# Editing a minibinder against D-alanine–D-alanine ligase

The starting design is a 77-residue minibinder that rests its first and third helices against the ATP-grasp domain of Staphylococcus aureus D-alanine–D-alanine ligase. All structures and binding effects here come from computer modelling rather than measurement.

Target sequence: KQLFEHRGLPQLPYISFLRSEYEKYEHNILKLVNDKLNYPVFVKPANLGSSVGISKCNNEAELKEGIKEAFQFDRKLVIEQGVNAREIEVAVLGNDYPEATWPGEVVKDVAFYDYKSKYKDGKVQLQIPADLDEDVQLTLRNMALEAFKATDCSGLVRADFFVTEDNQIYINETNAMPGFTAFSMYPKLWENMGLSYPELITKLIE

Starting binder: GARARFQFLVRKLVALADNGPDDARLFSRMFGDIRRDARRLGTPRQFRRVLIILLMIYLEHRDDMRRLRRRGLVRNQ

Binder helix 1 lays Phe6, Val10, Leu13, Val14 and Ala17 along a target helix spanning Tyr197 to Ile205. Helix 3 meets the same Ile205, then crosses the target loop that carries Met177 and Phe180. Each variant is built from the best design so far, called the template, and compared with it.

## L13I and I52H

Problem: What happens with L13I in helix 1 and I52H in helix 3?

Solution: Predicted affinity falls sharply. In the template, binder Leu13 rests on target Ile201, and binder Ile52 grazes target Met177. The variant cannot be placed reliably, so its contacts offer no explanation.

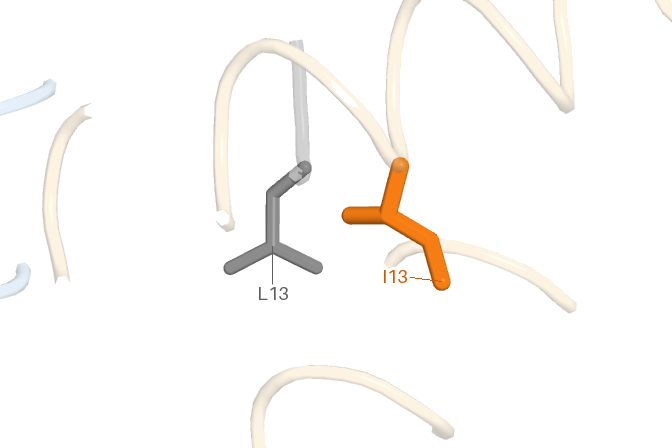
L13I with the old binder overlaid on the new pose, old side chain gray and new orange; target residues, blue in other close-ups, are too distant to draw. In every panel, a dashed line is a polar contact in that particular model; only those that persist from model to model count as bonds in the text.

## L55G

Problem: Does removing a helix 3 side chain with L55G matter?

Solution: Predicted affinity hardly moves, and the template stays. Binder Leu55 leans on target Met177, which glycine only brushes, suggesting that this contact contributes little.

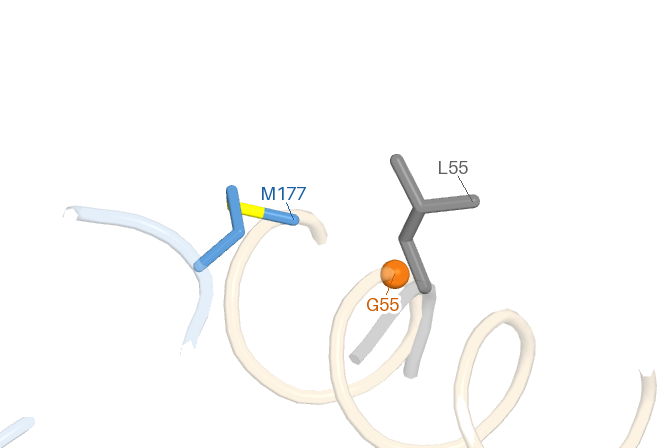
L55G beside target Met177.

## E60Q

Problem: What does E60Q, which removes a negative charge from helix 3, do?

Solution: It brings a slight predicted gain and enters the template. Binder Gln60 lies against target Gly179 and Thr181 as glutamate did, but lacks the hydrogen bond to Ser184. The contacts don't explain the gain, though a neutral amide may be easier to shield from water than a carboxylate.

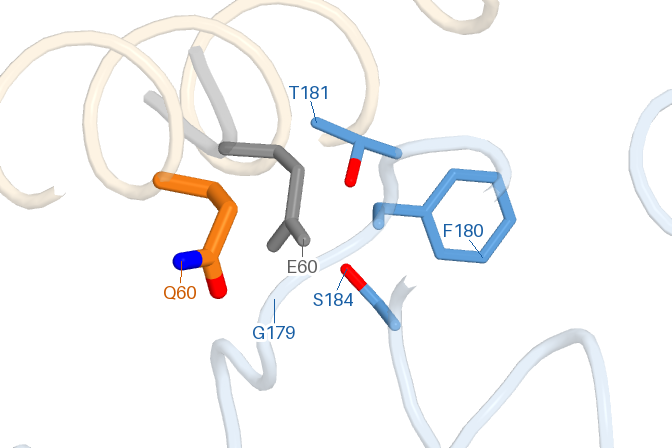
E60Q with target Gly179, Phe180, Thr181 and Ser184.

## L55G and R67E

Problem: How does L55G fare alongside R67E, a charge reversal farther along helix 3?

Solution: The pair is expected to make little difference and is not kept. Binder Gly55 again loosens the contact with target Met177, while position 67 trades a glancing touch on target Gly122 for one on Ala111. Elsewhere, hydrogen bonds form to target Tyr115 and are lost at Leu204 and Glu206, perhaps cancelling out.

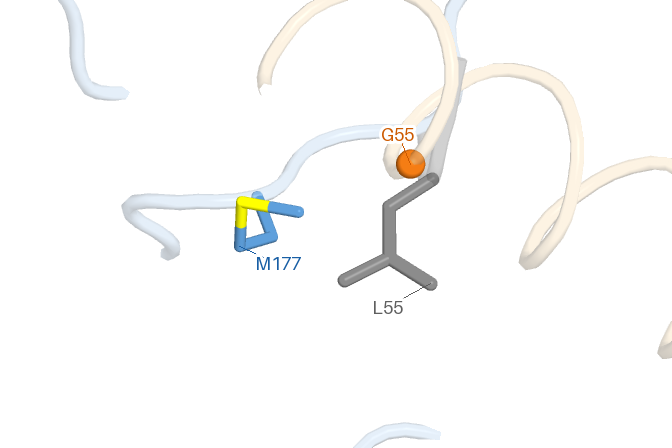
L55G next to target Met177.

## F6T, V14M and D18Y

Problem: What comes of reshaping helix 1 with F6T, V14M and D18Y?

Solution: The combination is expected to hurt. Binder Phe6 covers target Thr202 and Ile205, whereas the smaller Thr6 scarcely reaches Ile205. Binder Met14 keeps valine's partners, Tyr197 and Pro198, and binder Tyr18 adds target Tyr197 to an existing contact with Ala182. Lost hydrophobic cover at position 6 is a plausible cause, but no edit is isolated.

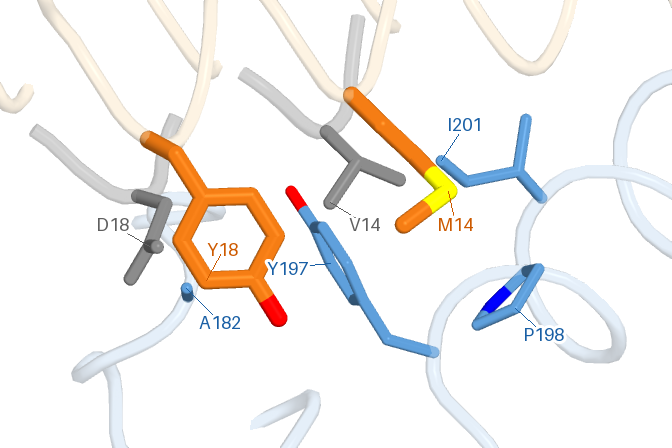
V14M and D18Y with target Ala182, Tyr197, Pro198 and Ile201.

## P21M, G42L and I52H

Problem: What if I52H comes with the loop edits P21M and G42L?

Solution: Predicted affinity rises, and all three join the template. Where isoleucine only skimmed target Met177, binder His52 nestles against Leu156 and Met177 and hydrogen bonds to the Ala176 backbone. Binder Met21, like the proline before it, has no steady partner, and Leu42 just reaches target Ile205. Histidine, a flat ring with polar nitrogens, is the likeliest contributor, although the loop edits may share the credit.

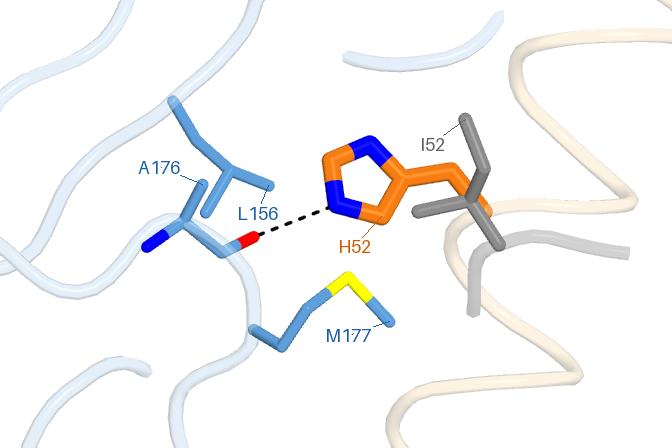
I52H among target Leu156, Ala176 and Met177.

## Q46V and N76W

Problem: How does the design take Q46V in helix 3 with N76W in its tail?

Solution: The predicted loss is large. Binder Gln46 sits against target Ile205 in the template, while Asn76 has no lasting contact. That casts suspicion on Q46V, but without a trustworthy pose for the variant, the cause stays open.

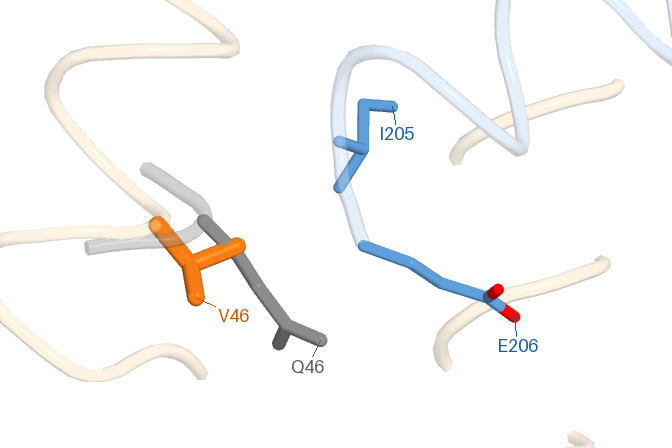
Q46V near target Ile205 and Glu206.

## Q46W and R49S

Problem: What follows from Q46W and R49S, a turn apart on helix 3?

Solution: They are expected to hurt badly, and no dependable pose emerges. In the template, binder Gln46 and Arg49 both contact target Ile205, and the arginine hydrogen bonds to Asn95 and the Leu204 backbone. Serine is probably too short for that job, and tryptophan may crowd the site.

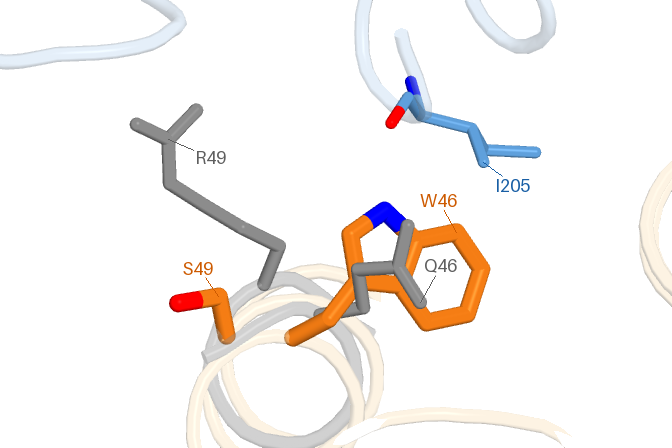
Q46W and R49S near target Ile205, with the old binder overlaid on the new pose.

## V10W

Problem: What does a much larger side chain, V10W, do in helix 1?

Solution: Predicted affinity falls. Binder Trp10 keeps target Ile201, leaves Pro198, and reaches Ile205 and Thr202, hydrogen bonding to the latter. Meanwhile, binder Phe6 loses its hold on target Thr202, Ile205 and Glu206. The bulky ring appears to win its contacts by displacing a neighbor.

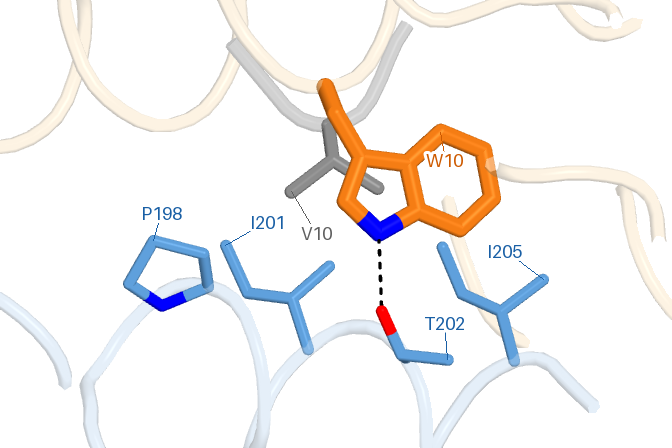
V10W with target Pro198, Ile201, Thr202 and Ile205.

## H52T and I53M

Problem: How do the adjacent helix 3 edits H52T and I53M perform?

Solution: The result is a predicted loss. Binder Thr52 gives up target Leu156 and the hydrogen bond to Ala176, retaining only a faint touch on Met177. Binder Met53 keeps target Phe180, Leu204 and Ile205 and adds Ile201, so the missing histidine looks the likelier cause.

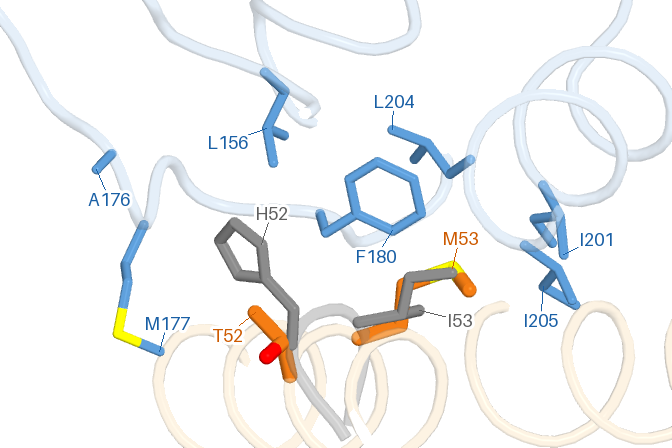
H52T and I53M with target Leu156, Ala176, Met177, Phe180, Ile201, Leu204 and Ile205.

## F6V and I53M

Problem: And if I53M is paired with F6V in helix 1?

Solution: Predicted affinity holds level, leaving the template as it is. Binder Val6 keeps target Ile205 and Glu206 but loses Thr202, which binder Gln7 and Val10 pick up. Met53 makes the same contacts as in the previous variant, strengthening the case that H52T drove that loss.

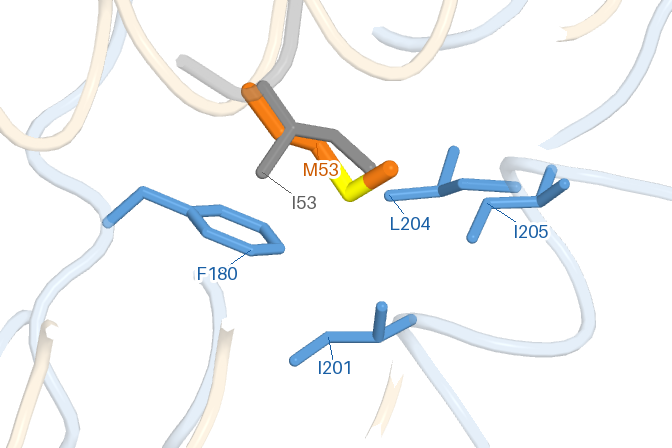
I53M against target Phe180, Ile201, Leu204 and Ile205.

## L13I and I57L

Problem: What do two isomer swaps, L13I in helix 1 and I57L in helix 3, change?

Solution: Together they are expected to help, and this variant becomes the template. Both positions keep their partners: binder Ile13 meets target Ile201, and binder Leu57 meets target Phe180. Nearby, binder Gln60 gains hydrogen bonds to the backbone of target Phe180 and Thr181, and binder Met21 reaches Thr181. Altered branching may let the helices settle more snugly.

L13I and I52H now coexist in the template despite their steep predicted loss in the first variant, so their effect seems to depend on the surrounding sequence.

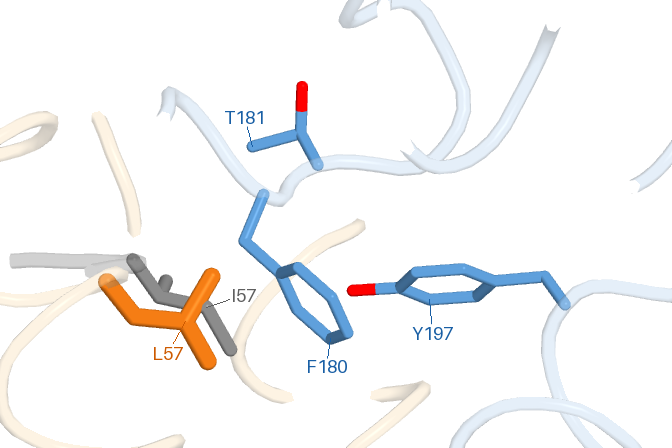
I57L with target Phe180, Thr181 and Tyr197.

## F6L

Problem: What is the effect of removing an aromatic ring from helix 1 with F6L?

Solution: Little change in binding is predicted, so Phe6 stays. Binder Leu6 still covers target Thr202 and Ile205 and also meets Glu206. A nonaromatic hydrophobic side chain apparently serves about as well.

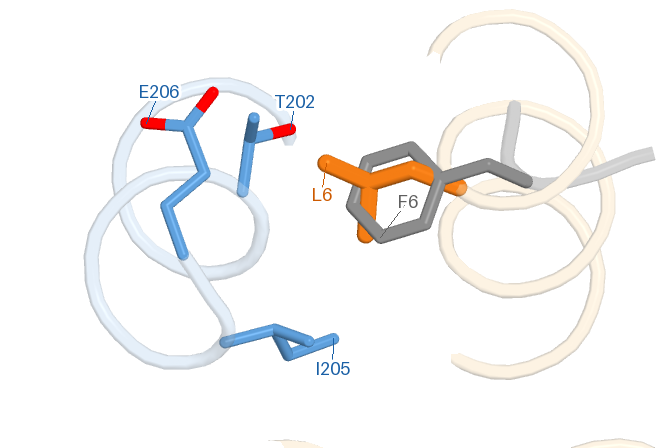
F6L with target Thr202, Ile205 and Glu206.

## F6R

Problem: How about a positive charge at the same position, F6R?

Solution: Predicted affinity drops. Binder Arg6 forms a salt bridge with target Glu206 but abandons Thr202 and Ile205. Binder Ile53 also loses Ile205, and binder Arg49 trades its hydrogen bond to target Asn95 for backbone partners. The charge pair seems not to repay the lost hydrophobic packing.

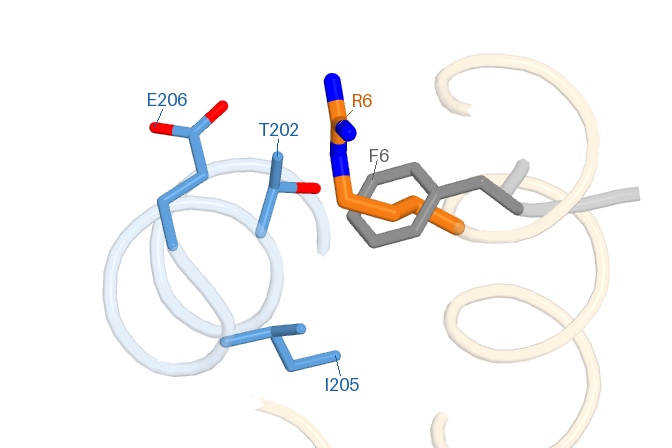
F6R with target Thr202, Ile205 and Glu206.

## F6L, L55G and V74L

Problem: What happens when F6L and L55G are combined with the tail edit V74L?

Solution: The modelled affinity is about the same, and the template is retained. Binder Leu6 preserves the contacts with target Thr202 and Ile205, while binder Gly55 only grazes target Met177. Position 74 has no stable partner as valine or leucine.

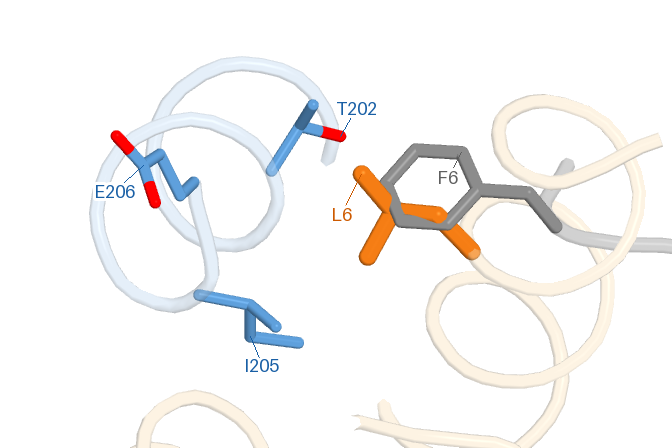
F6L beside target Thr202, Ile205 and Glu206.

## E60Q, P21M, G42L, I52H, L13I and I57L together

The best design overall carries these six edits, with a large predicted gain over the start and a confidently modelled interface.

Final binder: GARARFQFLVRKIVALADNGMDDARLFSRMFGDIRRDARRLLTPRQFRRVLHILLMLYLQHRDDMRRLRRRGLVRNQ

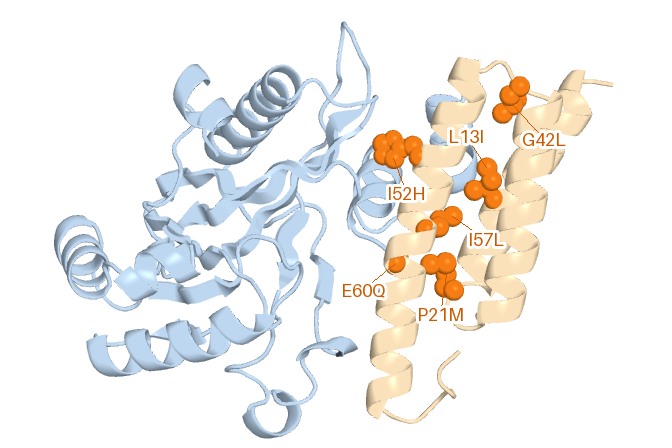
The whole final complex, target pale blue and binder pale orange, with side chains that differ from the start as orange spheres.

## What this target wants

The predictions favor hydrophobic cover along the target helix from Tyr197 to Ile205, supplied by binder Phe6, Val10, Ile13, Val14, Ala17, Val50 and Ile53. Leucine also serves at position 6, while position 10 does better with compact valine than with tryptophan. Binder Ile53, Met56 and Leu57 extend this nonpolar surface over target Phe180.

Around it, they favor side chains that both pack and hydrogen bond: binder Arg49 at target Asn95 and Leu204, binder His52 at the target's Ala176 backbone, and neutral binder Gln60 along the target loop around Thr181. Binder Leu55 appears dispensable despite touching the target.

The predictions argue against arginine at position 6 and tryptophan at position 10, where a new salt bridge or hydrogen bond comes at the expense of existing packing. Binder Gln46, Arg49 and His52 also look best left alone, although that evidence comes from combined edits.